# Editing a minibinder against an HWE histidine kinase domain-containing protein

The target is an HWE histidine kinase domain-containing protein from an unclassified Methylobacterium, possibly just one domain of it. The site considered here spans a helical face, a neighboring strand and their flanking loops.

Target sequence: MGDTADSVEDYRNRLEGRLRALARTQALLTRTANAGVDLATLVREEIGGQVEHDDQYRLSGPELLLVPKAAEVLTLAVHELATNALKYGALAEPHGRVIIAWTGLL

Starting minibinder, 82 residues: LFVLTIRAESPNPKTAKKQKKASKDVQDVFRELIEVLAKGEKLDPEDIKAMIKAYVFFDDDDDDGDVTVVIVVAAAEAAVKN

A model of the two together, with the target as the first chain:
């Protein structure tokens, strides 16, 4: 028993945000003719659009091209983390920062 | 295989504590979303889990309010390019 209308609406809003993030990645894939998505571009699109100041986030890592399926899954992961930081964490404060770094493991 | 690290820094200890709690839920939400996509895309959930593992690590030296989220992605087809 017991989901309320607020619970269903919260689920729908989260799903809608995830779908919009995926749509952004599909646009990137279309621009590259499905060759792949640069990881830095993907992260910048997800986080940069949600911050009020460009100095609240920093990207660091080698150039990494993601195949379409990896780009879609990472879009969802980055979207959820960015949304969480915006609502509850460091991006909700003017002095908070998010640092995104990646490295290849050989 | 590559490692993606997302570090959230906040000088406010209450905000860091709230983010630590909220960040633990992110892994569960991420797992649910991957399974939904796998069903819709005819993907085996085990293959998707093998491509992305999301780990949430918190720096317990949180006097600075640092919250570290580490995402380990085992993407067999990801390419590193200069």
């Amino acid at each position: 028993m017991g989901d309320t209308a607020d619970s269903v609406e919260d689920y729908r809003n989260r799903l809608e945000g995830r779908l919009r993030a995926l749509a952004r990645t599909q646009a990137l894939l279309t621009r590259t003719a499905n060759a792949g998505v640069d990881l830095a571009t993907l992260v910048r699109e997800e986080i940069g659009g949600q911050v009020e100041h460009d100095d609240q986030y920093r990207l660091s890592g080698p150039e990494l091209l993601l195949v379409p399926k990896a780009a879609e899954v990472l879009t969802l992961a980055v979207h959820e983390l960015a949304t969480n930081a915006l609502k509850y964490g460091a991006l909700a404060e003017p002095h908070g920062r998010v640092i995104i770094a990646w490295t290849g493991l050989l | 295989l590559f490692v993606l690290t997302i570090r959230a820094e906040s000088p406010n200890p209450k905000t860091a504590k709230k983010q630590k709690k909220a960040s633990k839920d992110v892994q569960d939400v991420f797992r649910e979303l991957i399974e939904v996509l796998a069903k819709g895309e005819k993907l085996d959930p085990e293959d998707i889990k093998a491509m992305i593992k999301a780990y949430v690590f918190f720096d317990d030296d949180d006097d600075d309010g640092d919250v570290t989220v580490v995402i380990v992605v085992a993407a067999a087809e990801a390419a590193v390019k200069n």

All structures and binding outcomes here are computer predictions of the interface, with nothing measured. Each round edits the working design, meaning the best binder so far. The starting design has no reliable placement on the target.

## The binder's strands, first helix and tail

Round 1 puts tyrosine in place of Glu77 and lysine in place of Ala79. The variant is predicted to bind the target about as well. The binder's tail loop loses an acid and gains a base, but its docking stays uncertain, and neither edit is kept.

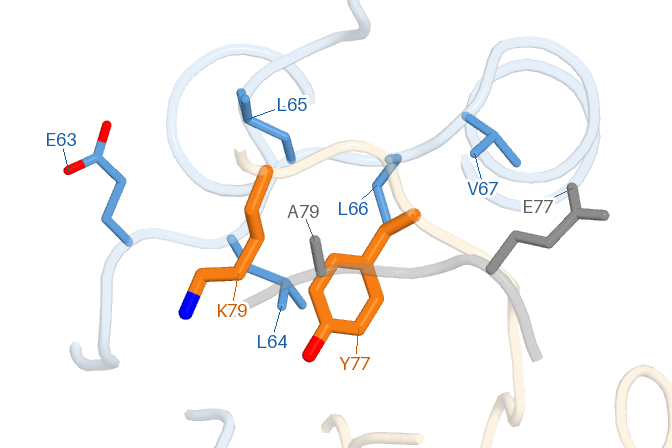
Tyrosine in place of Glu77 and lysine in place of Ala79, old side chains gray and new ones orange, with target Glu63 through Val67 in blue. Here and below, any dashes link polar atoms that lie close in one sampled model; the text goes by what most predictions agree on, which may be fewer bonds.

Round 2 puts methionine in place of Leu1, serine in place of Leu4 and proline in place of Phe30. With these edits, modelled engagement is worse than the working design's. Serine removes hydrophobic bulk from the first strand and proline tends to break helices, so the fold may suffer.

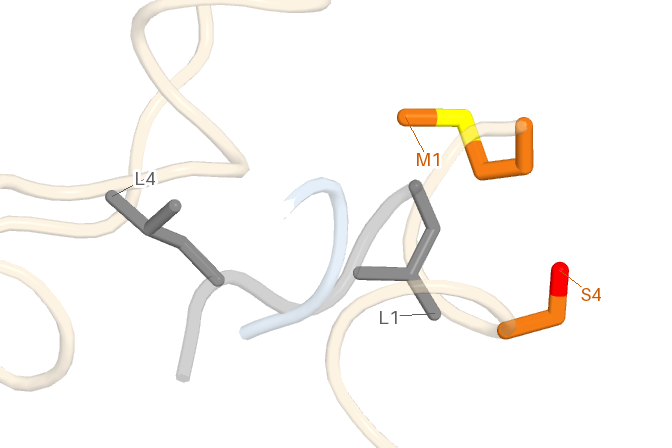
Serine in place of Leu4 and methionine in place of Leu1, with the old binder overlaid on the new pose and no target residue near enough to draw.

Round 3 tries glycine in place of Ala8 and proline in place of Glu9. The variant's predicted engagement fades. Glycine adds flexibility and proline lacks a backbone NH, so either could unsettle the first strand, though no dependable contacts confirm this.

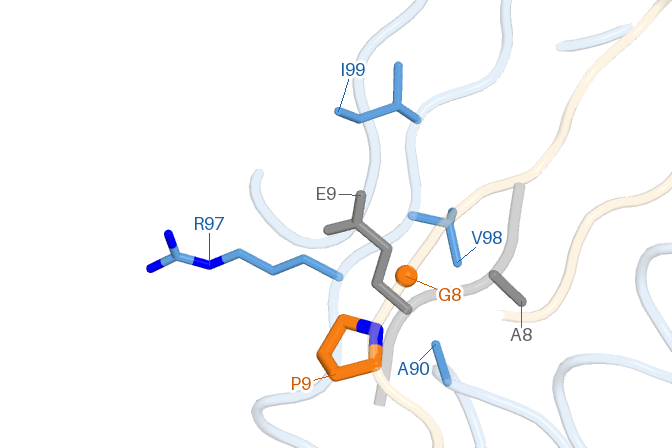
Glycine in place of Ala8 and proline in place of Glu9, near target Ala90 and Arg97 through Ile99.

Round 4 brings leucine in place of both Arg7 and Asn12, and valine in place of Ser23. Against the working design, these edits are predicted to leave a poorer binder. Each turns a polar side chain hydrophobic, which could be costly wherever it faces water.

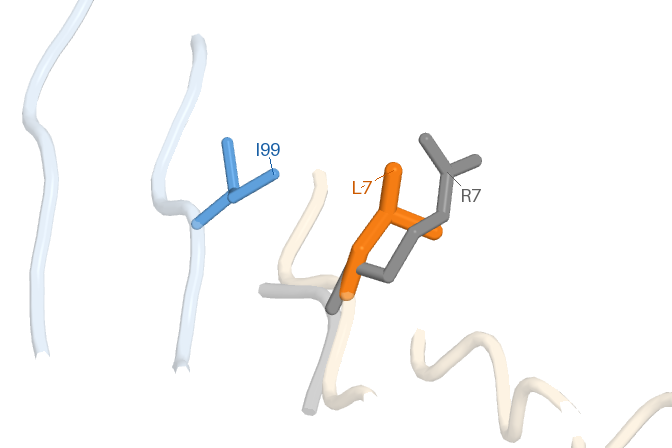
Leucine in place of Arg7, beside target Ile99.

Round 5 puts glutamine in place of Glu9, methionine in place of Ala79 and alanine in place of Val80. The variant is expected to bind about as well. Neutralizing a strand charge and shifting bulk along the tail leave the placement unresolved.

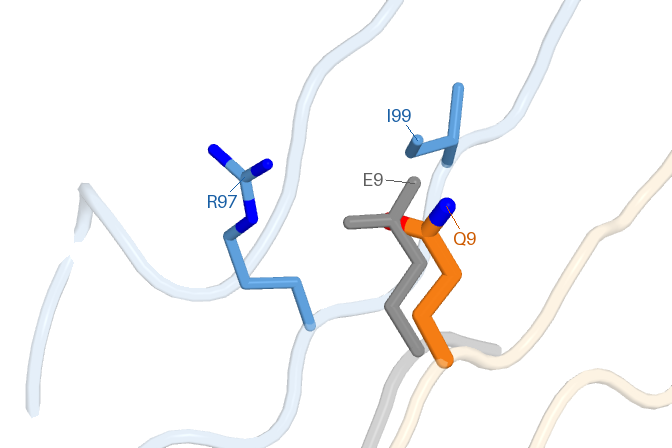
Glutamine in place of Glu9, with target Arg97 and Ile99.

Round 6 tries leucine in place of Phe2, phenylalanine in place of Leu4 and leucine in place of Val26. In the model, the target is engaged about as well as by the working design. The aromatic ring effectively moves along the first strand, without producing a clear binding mode.

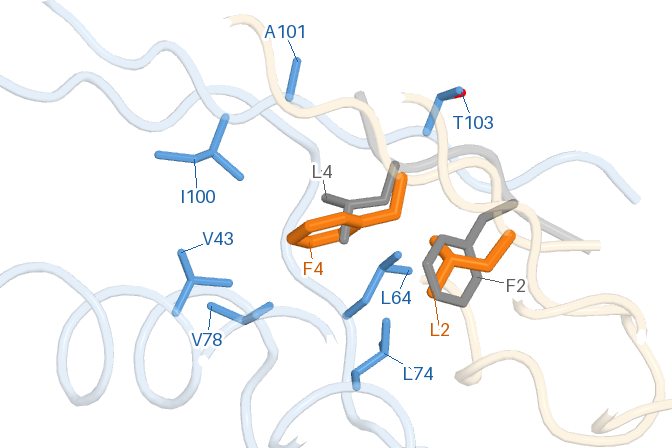
Leucine in place of Phe2 and phenylalanine in place of Leu4, with target residues including Val43, Leu74 and Ile100.

Round 7 brings methionine in place of Leu1, isoleucine in place of Val3 and serine in place of Thr15. Computed engagement likely remains steady. All are conservative exchanges that preserve hydrophobic character or a hydroxyl, which may be why little changes.

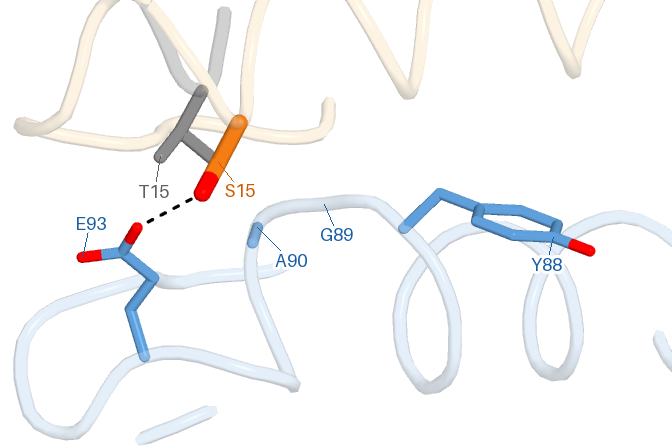
Serine in place of Thr15, near target Tyr88, Gly89, Ala90 and Glu93.

Round 8 puts valine in place of Leu1, leucine in place of Ile71 and isoleucine in place of Glu77. These edits are predicted to leave binding essentially unchanged. As in round 1, a set that removes the tail's acid brings no evident benefit.

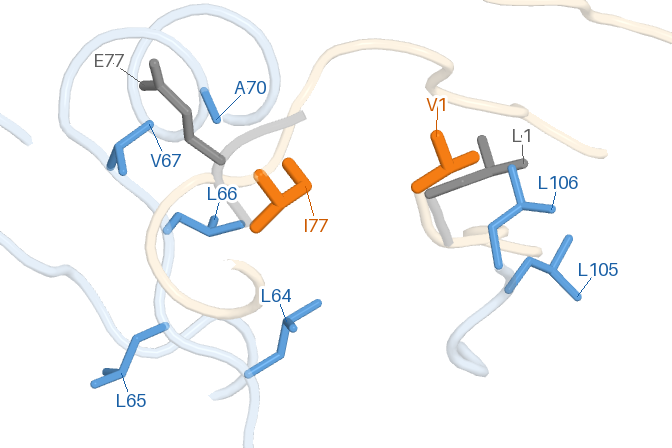
Valine in place of Leu1 and isoleucine in place of Glu77, with target Leu64 through Val67, Ala70, Leu105 and Leu106.

Round 9 tries phenylalanine in place of Leu4, leucine in place of Arg7 and methionine in place of Lys81. The variant is predicted to bind worse. It shares leucine at position 7 with round 4, which casts suspicion on that edit without isolating it.

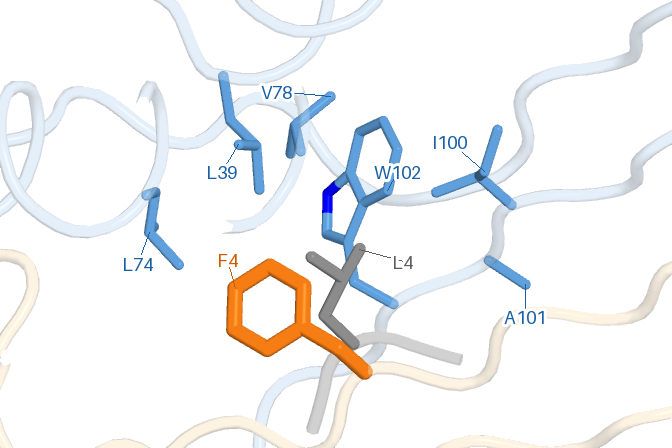
Phenylalanine in place of Leu4, among target residues including Leu39, Leu74, Ile100 and Trp102.

Round 10 brings methionine in place of Leu33 and valine in place of Ile52. With these edits, modelled engagement roughly matches the working design's. Both positions stay hydrophobic, and the docking remains too uncertain to interpret. No edit so far is carried forward.

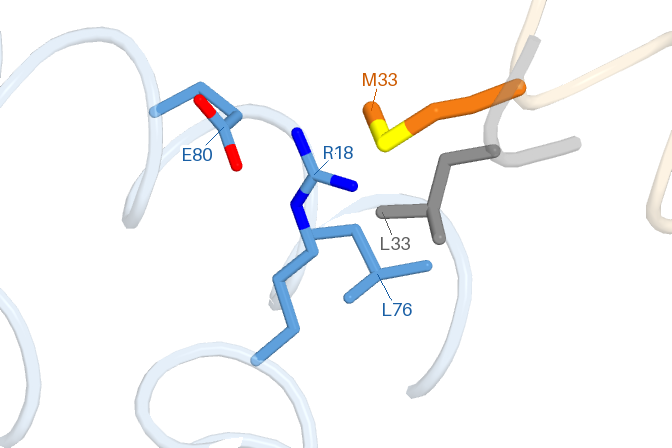
Methionine in place of Leu33, with target Arg18, Leu76 and Glu80.

## The target's strand edge and helical face

Round 11 puts methionine in place of Leu1, leucine in place of Phe2 and leucine in place of Ala79. The variant's predicted engagement intensifies, and it becomes the working design.

The binder now has a credible placement. Its Met1 backbone hydrogen bonds to the backbone of target Leu105, and its Leu2 rests against target Leu39 and Trp102, a hydrophobic surface suited to leucine. Binder Leu79 only grazes target Val67 and Ala70. Leu79 is the one edit not tried before, but its light contact explains little, and the combination may be what matters.

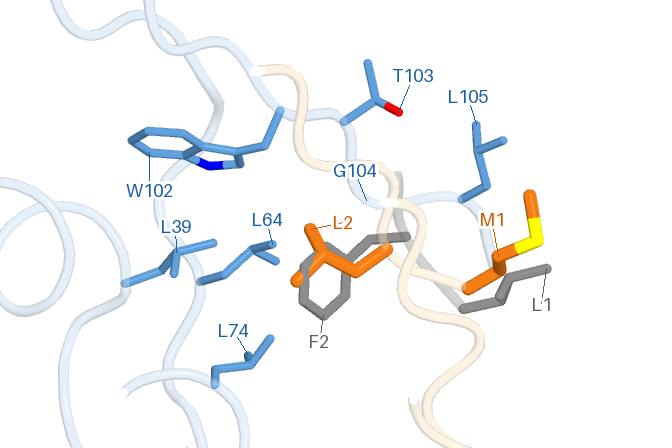
Leucine in place of Phe2 and methionine in place of Leu1, with target residues including Leu39, Trp102 and Leu105.

Round 12 tries isoleucine in place of Val3 and leucine in place of Phe30. Against the working design, the pair is predicted to make a better binder, and both are kept.

Binder position 3 retains its backbone pairing with target Thr103, and position 30 still lies against target Ala77. Elsewhere, binder Leu4 reaches target Leu39 and binder Pro11 meets target Glu93. Binder Asn12 now bonds to that glutamate through its backbone, while the salt bridge from binder Glu32 to target Arg14 disappears. The smaller leucine may let the helix settle differently, though the edits are not separated.

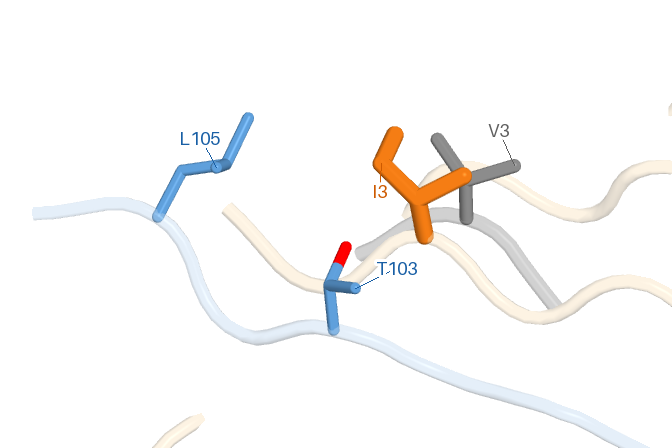
Isoleucine in place of Val3, beside target Thr103 and Leu105.

Round 13 brings alanine in place of Pro11 and leucine in place of both Ile52 and Ala78. The variant is predicted to bind worse and is set aside.

Binder Ala11 loses proline's packing against target Glu93 and His95. Binder Leu52 keeps target Val73 but lets go of target Leu74. In the binder's tail, Leu78 gives up the backbone hydrogen bond to target Val67 and merely brushes target Leu65 and Leu66. These losses plausibly outweigh gains elsewhere, such as binder Ile6 meeting target Leu81.

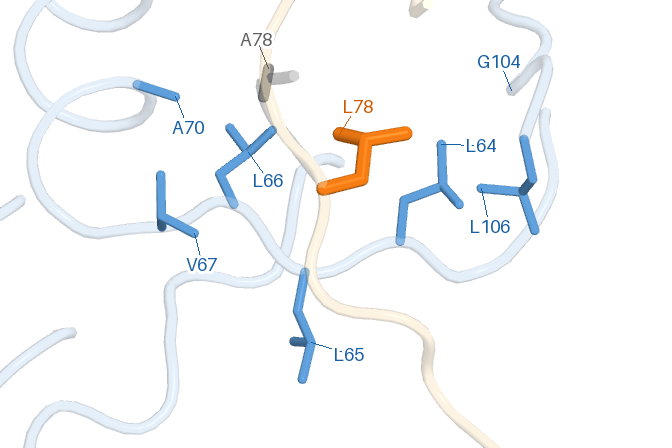
Leucine in place of Ala78, with target residues including Leu64 through Val67 and Ala70.

Round 14 puts isoleucine in place of Val29 and serine in place of Ala75. With these edits, the model has the target better engaged, so both carry forward.

Binder Ile29 touches target Glu80 just as valine does, and position 75 has no lasting target contact before or after. Binder Leu4 shifts from target Leu39 and Ile100 to Leu74, while binder Ile6 and Gln19 gain packing with target Leu81 and Ala85, respectively. The edited residues' own contacts do not explain the result, which may reflect a repositioning of the binder.

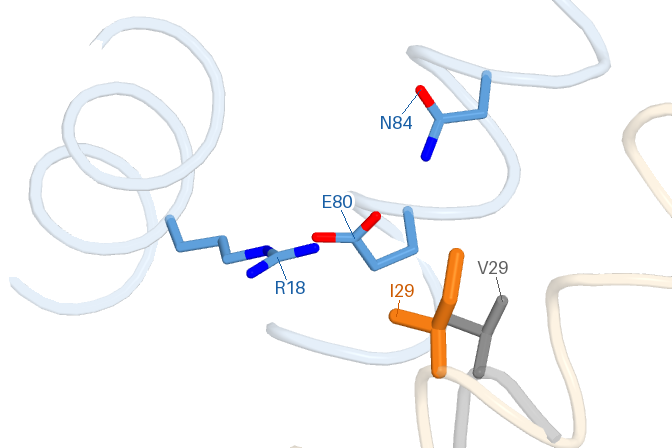
Isoleucine in place of Val29, near target Arg18, Glu80 and Asn84.

## The target's hydrophobic groove and Glu93 loop

Round 15 tries serine in place of Thr5, phenylalanine in place of Ile6 and leucine in place of Ala78. The variant's predicted engagement fades sharply, and the working design stands.

Binder Ser5 preserves the backbone pairing with target Ala101. This time binder Leu78 keeps its bond to target Val67 and adds packing there and at target Ala70. Binder Phe6 retains isoleucine's partners, target Leu81 and Ile100, and extends to Ala82 and Val98 in the groove between helix and strand. However, binder Asn12 loses its bond to target Glu93. The ring may wedge the surfaces apart, or losing the beta-branched threonine and isoleucine may weaken the binder's strand.

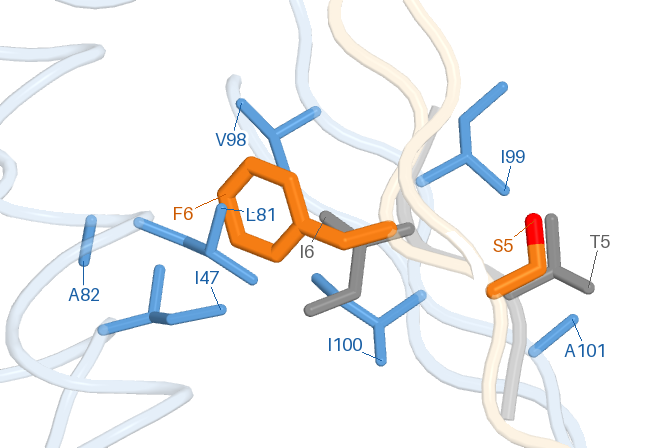
Phenylalanine in place of Ile6 and serine in place of Thr5, with target residues including Leu81, Ala82, Val98 and Ile100.

Round 16 brings phenylalanine in place of both Leu4 and Gln19. These edits are predicted to leave a poorer binder, and neither is kept.

Binder Phe4 adds target Leu39, Val43, Val78 and Ile100 to leucine's partners, Leu74 and Trp102. Binder Phe19 lies against target Asn84 and Ala85, but loses target Gly89 and cannot supply glutamine's hydrogen bond to the backbone of target Ala90. Binder Asn12 again releases target Glu93. Wider hydrophobic contact apparently does not repay the lost polar anchoring.

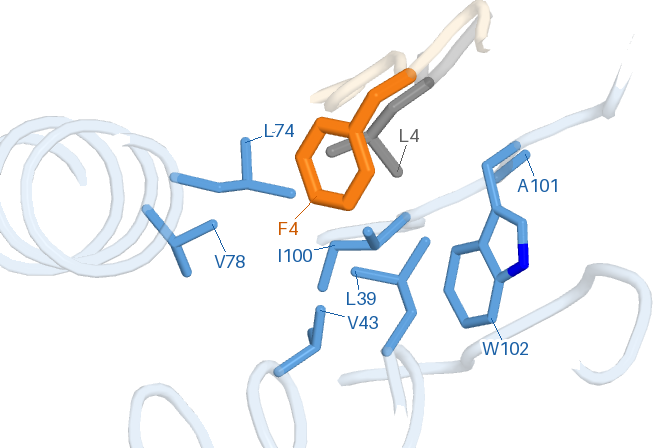
Phenylalanine in place of Leu4, with target residues including Leu39, Val43, Val78 and Trp102.

Round 17 puts glutamine in place of Ile3, threonine in place of Pro11 and valine in place of Ile29. The variant is predicted to bind better and becomes the working design.

Where proline leans on target His95, binder Thr11 hydrogen bonds to target Glu93 through both backbone and side chain. Threonine offers an NH and a hydroxyl, donors that suit a carboxylate and that proline lacks. Binder Gln3 keeps the backbone pairing with target Thr103, and the restored Val29 still meets target Glu80. Thr11 is the most plausible contributor, although it is never tested alone.

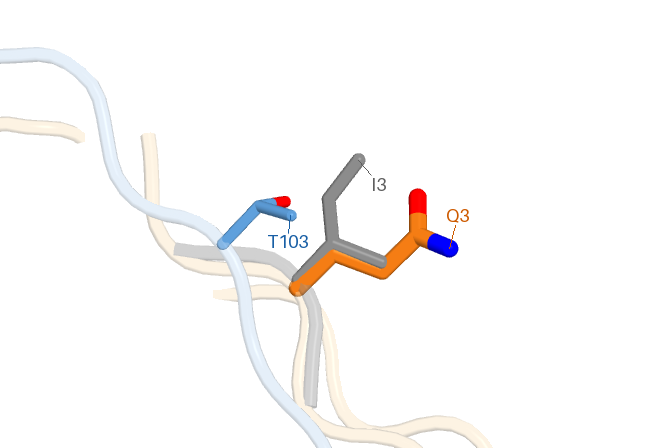
Glutamine in place of Ile3, beside target Thr103.

Round 18 tries phenylalanine in place of Leu4 and asparagine in place of Ser23. With these edits, modelled engagement is far worse than the working design's, and both are dropped.

Binder Phe4 keeps target Ile100 and Trp102 but trades Leu74 for Val43, Val78 and Leu81. Where serine only skims the surface, binder Asn23 presses on target Leu81 and hydrogen bonds to target Asn84. Meanwhile, binder Thr11 and Asn12 lose their bonds to target Glu93. Added bulk at either position may push the binder's loop out of reach.

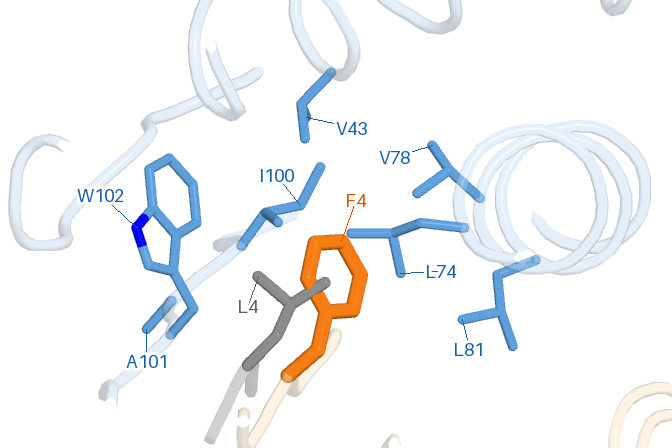
Phenylalanine in place of Leu4, with target residues including Val43, Val78, Leu81 and Trp102.

## The whole interface

The best design overall comes from round 17. It is predicted to bind far better than the start, with a confidently modelled interface, and its retained edits are Met1, Leu2, Gln3, Thr11, Leu30, Ser75 and Leu79.

Final sequence: MLQLTIRAESTNPKTAKKQKKASKDVQDVLRELIEVLAKGEKLDPEDIKAMIKAYVFFDDDDDDGDVTVVIVVASAEALVKN

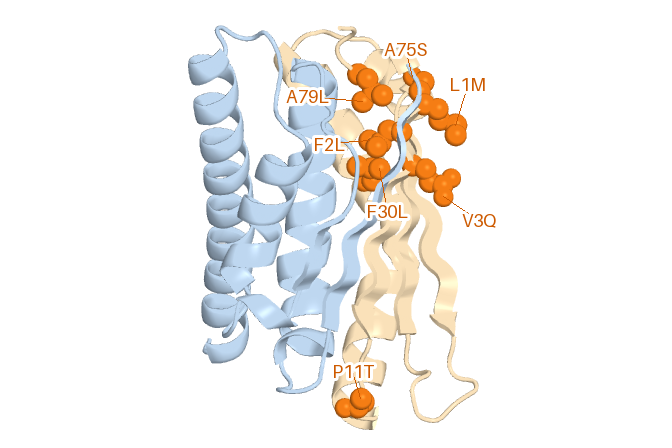
The whole final complex, with the target pale blue, the binder pale orange and side chains that differ from the start as orange spheres.

The predictions favor a binder strand that pairs with the target's strand edge, joining binder positions 1, 3, 5, 7 and 9 to target Leu105, Thr103, Ala101, Ile99 and Arg97. These backbone bonds allow some side-chain variety, as position 3 shows, and binder Glu9 adds a salt bridge to target Arg97. Between them, medium aliphatic side chains, binder Leu2, Leu4 and Ile6, fit the groove lined by target Leu39, Leu74, Leu81, Ile100 and Trp102.

Around target Glu93, the models favor hydrogen bond donors from binder Ser10, Thr11, Asn12 and Thr15, with binder Gln19 holding the backbone of target Ala90. Hydrophobic residues at binder positions 29, 30, 33, 34, 48, 51 and 52 cover the helical face. In the binder's tail, small Ala78 and Val80 pair with the backbones of target Val67 and Leu65, while binder Leu79 rests on target Leu64 and Leu106.

The predictions argue against proline within the binder's first strand or helix, leucine at 7 or 78, and phenylalanine at 4, 6 or 19, although each appears only alongside other edits. Above all, they favor filling the groove only as far as leaves the hydrogen bonds to target Glu93 intact.